# A minibinder for the N-terminal domain of DsbD

The target was a thiol:disulfide interchange protein DsbD N-terminal domain-containing protein from unclassified Gammaproteobacteria.

Target sequence: MKIYIFLISFFSIFCYGQIFEPNADIPEAHEAFKLSASYDEQSLSIKFDLAPNTYLYFQKIIMKGSEIKNLNPIFEATIKNKDDIFFGKVQIIDSSFKISITPNLEKKIILMFQGCFQNKVCYPAQKNNILIKYREKKISSVKISKISSKI

The binder was a helical protein of 90 residues.

Starting sequence: MDPYEKLLKVLEKFKDIISGRSEDAYEFVEKLIDKVRKMKSSGKISPKSVFQFIYYNLQHAIDNDEFDLSEEEIEEIAQDFREIFDEIKQ

Here is the predicted structure of the unmutated complex.
């Protein structure tokens, strides 16, 4: 009896994830918001490629370093006002853009963002590691990987 | 069982858990409760979409450490939402 409860709960969790999938015309989060990185010796740029009809909440884009919690990123973005059906009046970015930072030897930066497909669905909160390797104090590689939310 | 009422109960419980920690955190949850009531009364947004909006907002805020939660408290809120999710599936 106790074993049944454990197994049922485990399988039920996996099945329920599909209730919140967008329909065939709405891209999934990883298709809606594509990330890529570019860098030179001391500067890192994260490019966001946004699918049509998607947007990010400007105030929900957060970058945190392990030793520098506020990186003060520089946005190369068109920021618009929107009367969003979910939040009301907010600032959004609804076109592809870049964020530039100077990581200052940080090896890991957490990137968080949240966005929606207009007038239909909002996506799960997105959380990514930006993993930075250095050689002789110069950026030598950058990797972006998705990580799970705490809930 | 009204899914909005269950969601509101979970949010009110969460507001009580964080009471006295951060005024900004408390106001954030109050705004979410107000949004649930407004979206319910408008009739423009399905219950599923309201649930997704609230849950994903809490995900982002909890991931950003906006509530100063213990791991036990994070698991408690996660379980409360799992129960809502199970009920909506039925």
């Amino acid at each position: 009896m106790k074993i049944y409860i454990f197994l049922i709960s485990f399988f039920s969790i996996f099945c329920y994830g599909q209730i919140f999938e967008p329909n065939a015309d709405i891209p999934e989060a990883h298709e809606a918001f594509k990330l890529s990185a570019s860098y030179d010796e001391q500067s890192l740029s994260i490019k966001f490629d946004l699918a049509p009809n998607t947007y990010l909440y400007f105030q929900k884009i957060i970058m945190k370093g392990s030793e520098i919690k506020n990186l003060n990123p520089i946005f190369e973005a068109t920021i618009k006002n929107k009367d969003d059906i979910f939040f009301g009046k907010v600032q959004i970015i609804d076109s592809s853009f870049k964020i530039s930072i100077t990581p200052n030897l940080e090896k890991k930066i957490i990137l968080m963002f949240q966005g929606c497909f207009q007038n239909k669905v909002c996506y799960p909160a997105q959380k990514n590691n930006i993993l930075i390797k250095y050689r002789e104090k110069k950026i030598s590689s950058v990797k972006i990987s998705k990580i799970s939310s705490k809930i | 069982m009204d899914p909005y009422e269950k969601l509101l109960k979970v949010l009110e419980k969460f507001k009580d858990i964080i009471s006295g920690r951060s005024e900004d955190a408390y106001e954030f949850v109050e705004k979410l409760i107000d949004k649930v009531r407004k979206m319910k009364s408008s009739g423009k947004i399905s219950p599923k979409s309201v649930f997704q909006f609230i849950y994903y907002n809490l995900q982002h805020a909890i991931d950003n450490d906006e509530f100063d939660l213990s791991e036990e408290e994070i698991e408690e809120i996660a379980q409360d939402f799992r129960e809502i999710f199970d009920e909506i599936k039925q």

The target's site included a hydrophobic ridge (I85, F86, F87), a patch around K60, I62 and M112, the K120–K127 stretch and the tail ending at I151. All structures and binding outcomes here were estimated by computation, and none was measured. Each mutant was made from the running best, and its changes were discarded unless stated otherwise.

## F28E, Y56W and N57V

Binder F28 grazed target K60, Y56 lay against target C122–P124, and N57 hydrogen-bonded to target K60 while touching F87. Introduced together, these changes were a large predicted setback. No reliable complex emerged to show which was responsible.

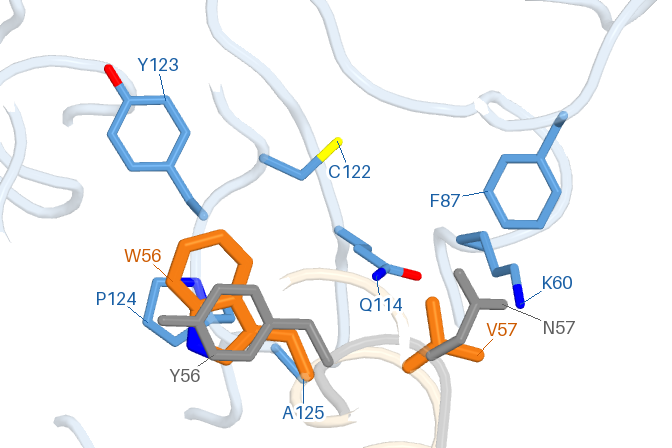
Y56W and N57V overlaid on the earlier pose near target K60, F87 and Y123, with old side chains gray, new ones orange and target residues blue. Dashes in these pictures mark polar contacts in a single prediction; some don't hold up in repeat predictions, and the text doesn't count them.

## Q59N, I62V and N64G

Binder Q59 hydrogen-bonded to the target backbone at A125 and I151, binder I62 touched the tail, and N64 bonded to target K64. This mutant was predicted to be a far worse binder than the running best. Its placement was uncertain, but shortening one amide and removing another may have cost hydrogen bonds.

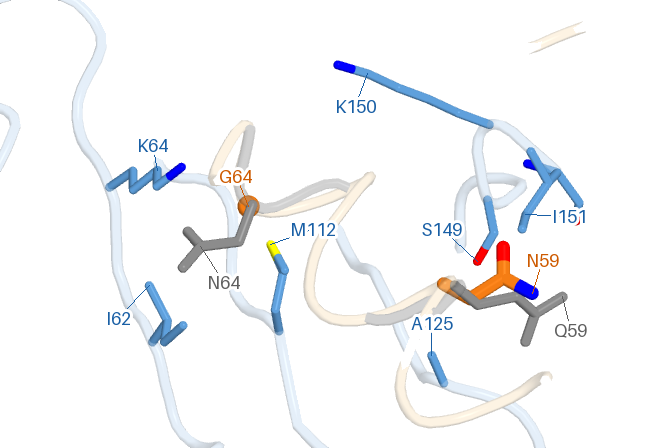
Q59N and N64G overlaid on the earlier pose near target K64, A125 and I151.

## K48L and Q52E

Binder K48 had no lasting target contact, and Q52 only brushed target V121. Predicted binding went down. The binder adopted a different pose in which neither new residue made steady contact, leaving the loss unexplained.

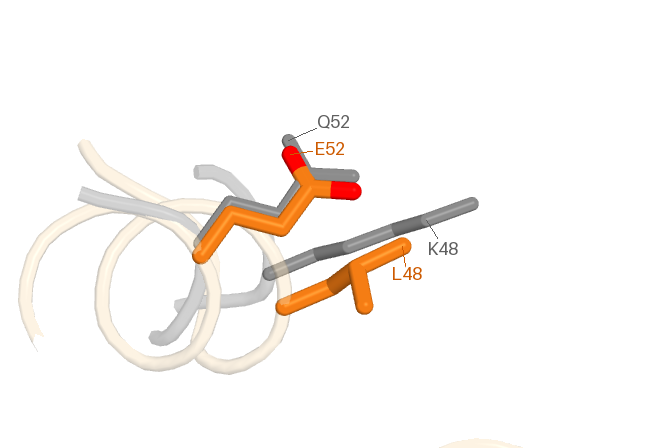
Q52E and K48L, with the old binder overlaid on the new pose.

## F53A and I62V

On the binder's third helix, F53 rested against target F86 and F87, and I62 against target K150 and I151. Binding was computed to be greatly improved, and this mutant became the running best.

A53 kept both aromatic partners and reached target C122, while V62 still touched the tail. Binder M39 gained target F86, S49 bonded to the backbone of target K120, and N57 switched its bond from target K60 to Q114. Removing the ring probably let the helix settle closer, although neither change was tested alone.

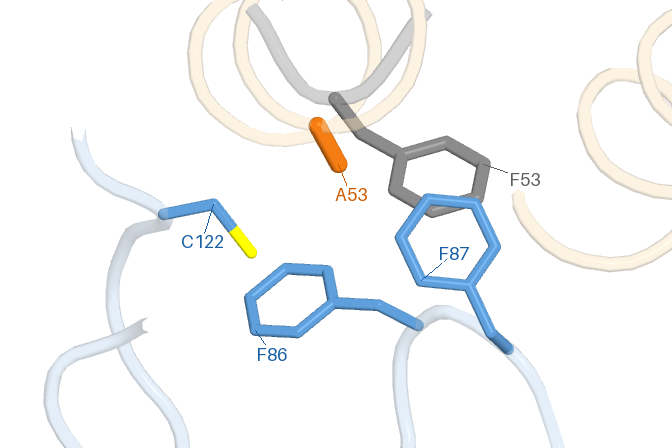
F53A beside target F86, F87 and C122.

## F28H, N57V and Q59F

Binder F28 skimmed target K60, N57 bonded to target Q114, and Q59 bridged target A125 and I151. For this mutant, predicted affinity declined sharply, with no dependable pose. Valine and phenylalanine side chains cannot replace an amide's hydrogen bonds, a plausible cause.

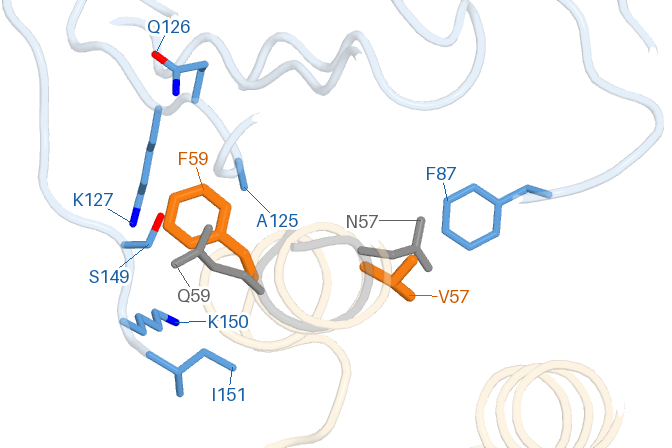
Q59F and N57V overlaid on the earlier pose near target F87, A125 and I151.

## M39L, K40R and N57Q

Binder M39 touched target F86, K40 had no steady partner, and N57 met target F87 and Q114. Together, the changes were a major setback for modelled binding. Without a trustworthy complex, the cost of these conservative substitutions could not be traced.

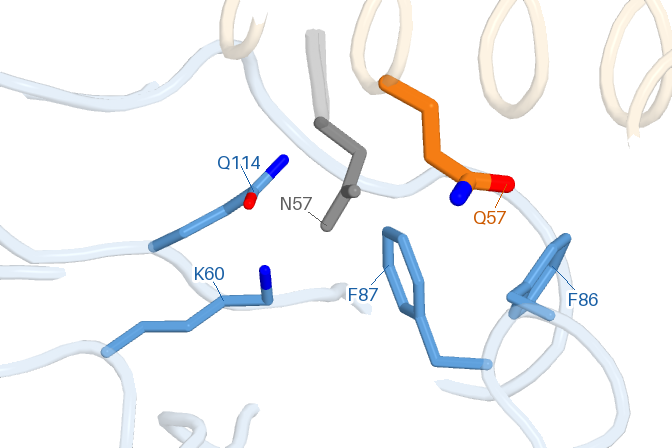
N57Q among target K60, F87 and Q114.

## A53P and N64F

Binder A53 nestled against the ridge, while N64 bonded to target K64 and touched M112. The mutant was expected to bind far worse than the running best and had no convincing pose. Proline may have distorted the third helix, and phenylalanine lacked the bonding amide.

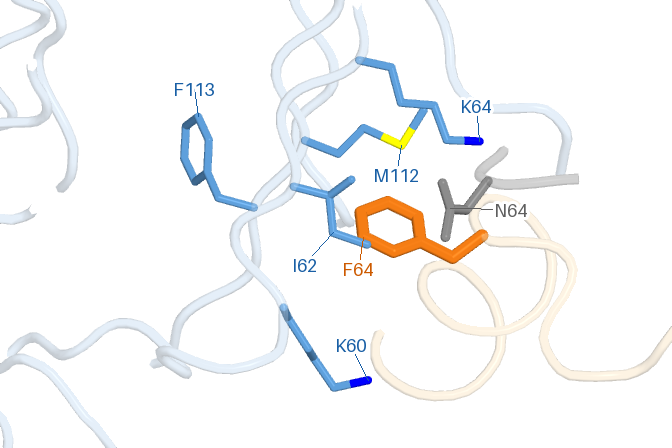
N64F near target I62, K64 and M112.

## H60N and I74V

Binder H60 bonded to the backbone of target K60 and lay against target I62 and F113; binder I74 touched target K150. Predicted binding fell steeply, and the placement became uncertain. Both replacements were smaller and may have left the interface underfilled.

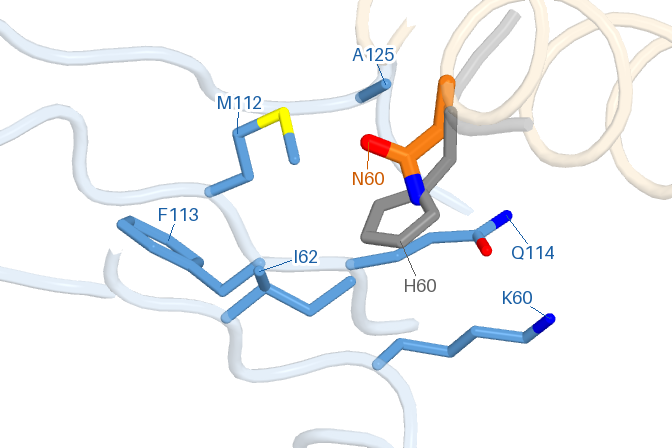
H60N overlaid on the earlier pose near target K60, I62 and F113.

## K35R, H60L and Q79G

Binder K35 leaned on target F87, H60 occupied the patch by target F113, and Q79 made no stable contact. Computed binding improved, making this the running best.

R35 added hydrogen bonds to the target backbone at I85 and F86. L60 gave up histidine's bond but reached target M112 and A125, and binder D65 gained a salt bridge to target K64. G79 remained unengaged. Arginine's extra donors, leucine's nonpolar fit, or both could explain the gain.

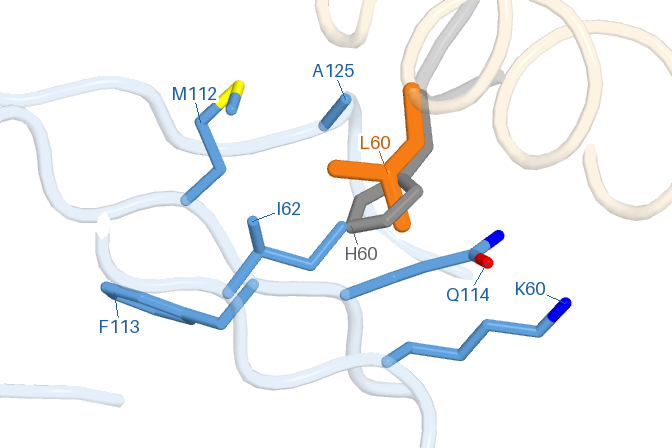
H60L against target M112, F113 and A125.

## A53R, D63N and I74L

Binder A53 adjoined the ridge, D63 met target K127 and bonded to the tail, and I74 touched target K150. Predicted affinity declined greatly.

N63 kept its contacts, whereas L74 only grazed target I151. R53 formed a salt bridge with target D84, but the pose shifted and bonds to target I85, Q114 and K120 disappeared. Bulk at position 53 may have displaced the helix.

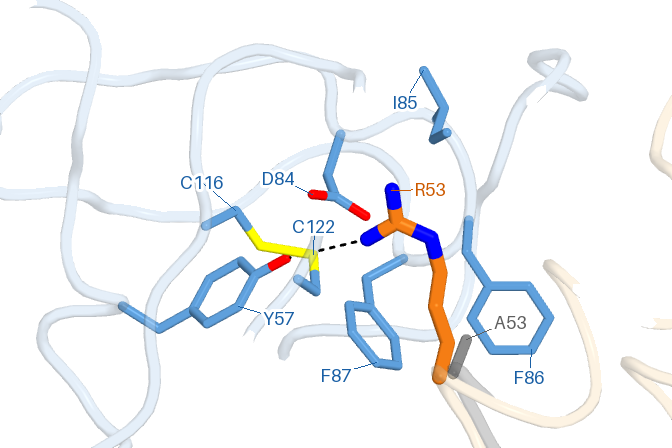
A53R near target D84, F86 and F87, with the old binder overlaid on the new pose.

## R35D and D65E

Binder R35 bonded to the ridge's backbone, and D65 paired with target K64 and K150. In this binder, the changes were a severe predicted setback. D35 retained only contact with target F87, and E65 only the bridge to target K150. Both losses probably mattered: aspartate cannot donate arginine's hydrogen bonds, and glutamate holds its charge farther out.

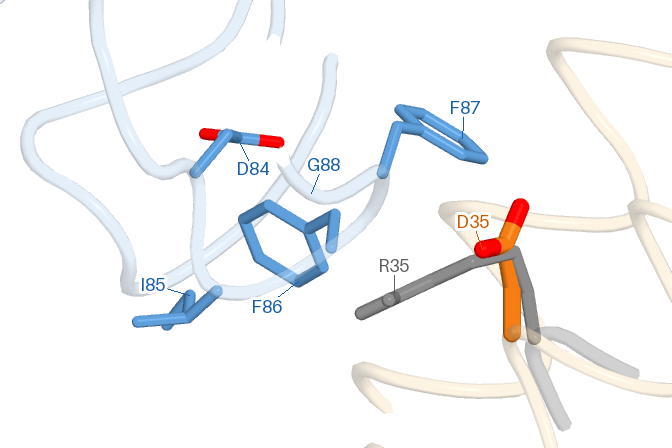
R35D beside target D84, I85, F86 and F87.

## R35Q, A53M and N64W

Binder R35 and A53 engaged the ridge, while N64 met target I62, K64 and M112. The mutant was modelled as a much poorer binder than the running best. No pose was reliable, though crowding at positions 53 and 64 or the loss of arginine could have contributed.

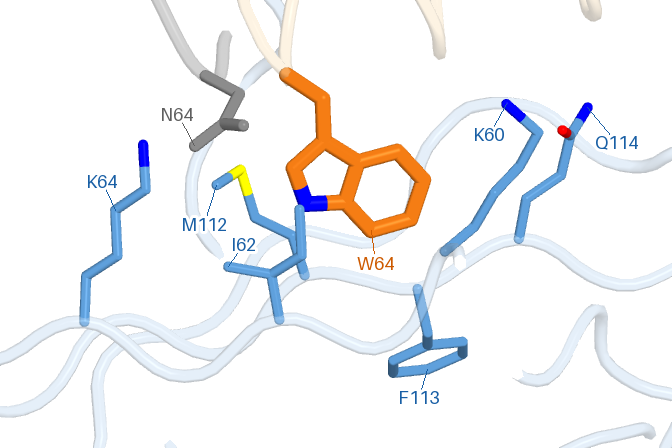
N64W near target I62, K64 and M112.

## S49N, Y56G and N57Q

Binder S49 bonded to the backbone of target K120, Y56 covered target C122–P124, and N57 bonded to target Q114. Predicted binding went up, and all three changes entered the running best.

N49 kept its bond and touched target V121, G56 made only glancing contact, and Q57 bonded to both target K60 and Q114. Binder Q52 and A53 gained bonds to target C122 and Q114 respectively, while D63 and N64 each lost one. Removing tyrosine perhaps let this part of the helix approach. N57Q had also appeared in a losing mutant, so its effect may depend on its neighbours.

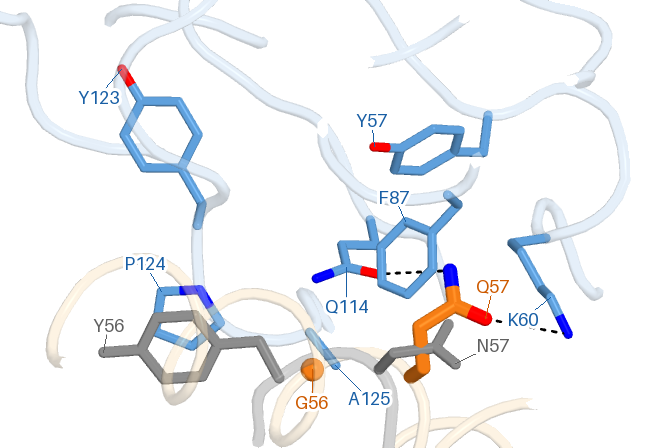
N57Q and Y56G among target K60, F87, Q114 and P124.

## M39L, Q59L and D65E

Binder M39 touched target F86, Q59 bonded to target A125 and I151, and D65 bridged two target lysines. Computed binding was greatly weakened. L39 kept its contact, but L59 lost both hydrogen bonds, E65 lost both salt bridges, and binder Q57 lost its bonds too. These polar losses were the likely cause.

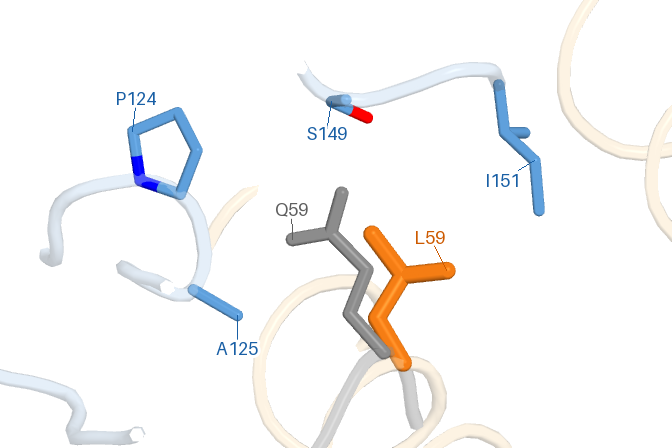
Q59L near target A125, S149 and I151.

## I45V, S70N and E71D

Binder I45, in a loop, touched target I85 and F86; S70 and E71 had no steady target partners. Predicted affinity held roughly steady, and the running best stayed. V45 kept both contacts and the other two remained unengaged, suggesting that isoleucine's extra carbon contributed little.

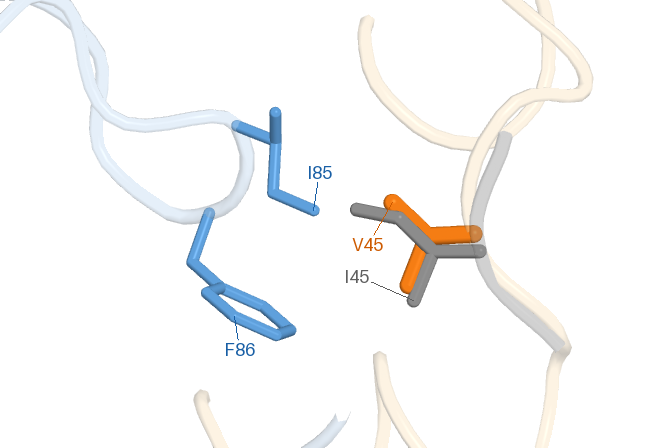
I45V beside target I85 and F86.

## The final design and the target's preferences

The best design carried K35R, S49N, F53A, Y56G, N57Q, H60L, I62V and Q79G. Its interface was confidently modelled, and it was predicted to bind far better than the start.

Final sequence: MDPYEKLLKVLEKFKDIISGRSEDAYEFVEKLIDRVRKMKSSGKISPKNVFQAIYGQLQLAVDNDEFDLSEEEIEEIAGDFREIFDEIKQ

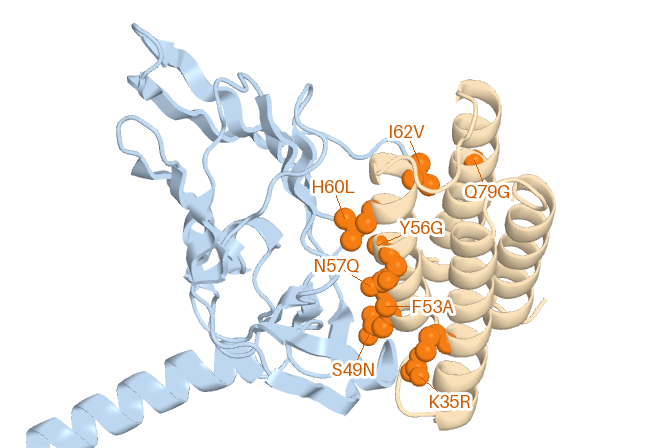
The final complex, with the target pale blue, the binder pale orange and changed side chains as orange spheres.

Because changes came in groups, preferences at single positions remained inferences. Along the binder's third helix, which carried most of the interface, the predictions favored small residues at 53 and 56, hydrogen-bonding amides at 49, 57 and 59, and leucine at 60. Around it, they favored arginine at 35 for the ridge's backbone, nonpolar residues at 39 and 45 for its side chains, and aspartate at 65 between target K64 and K150. They disfavored bulk or proline at 53, hydrophobic replacements at 57 and 59, glycine or aromatics at 64, an acid at 35 and a longer acid at 65.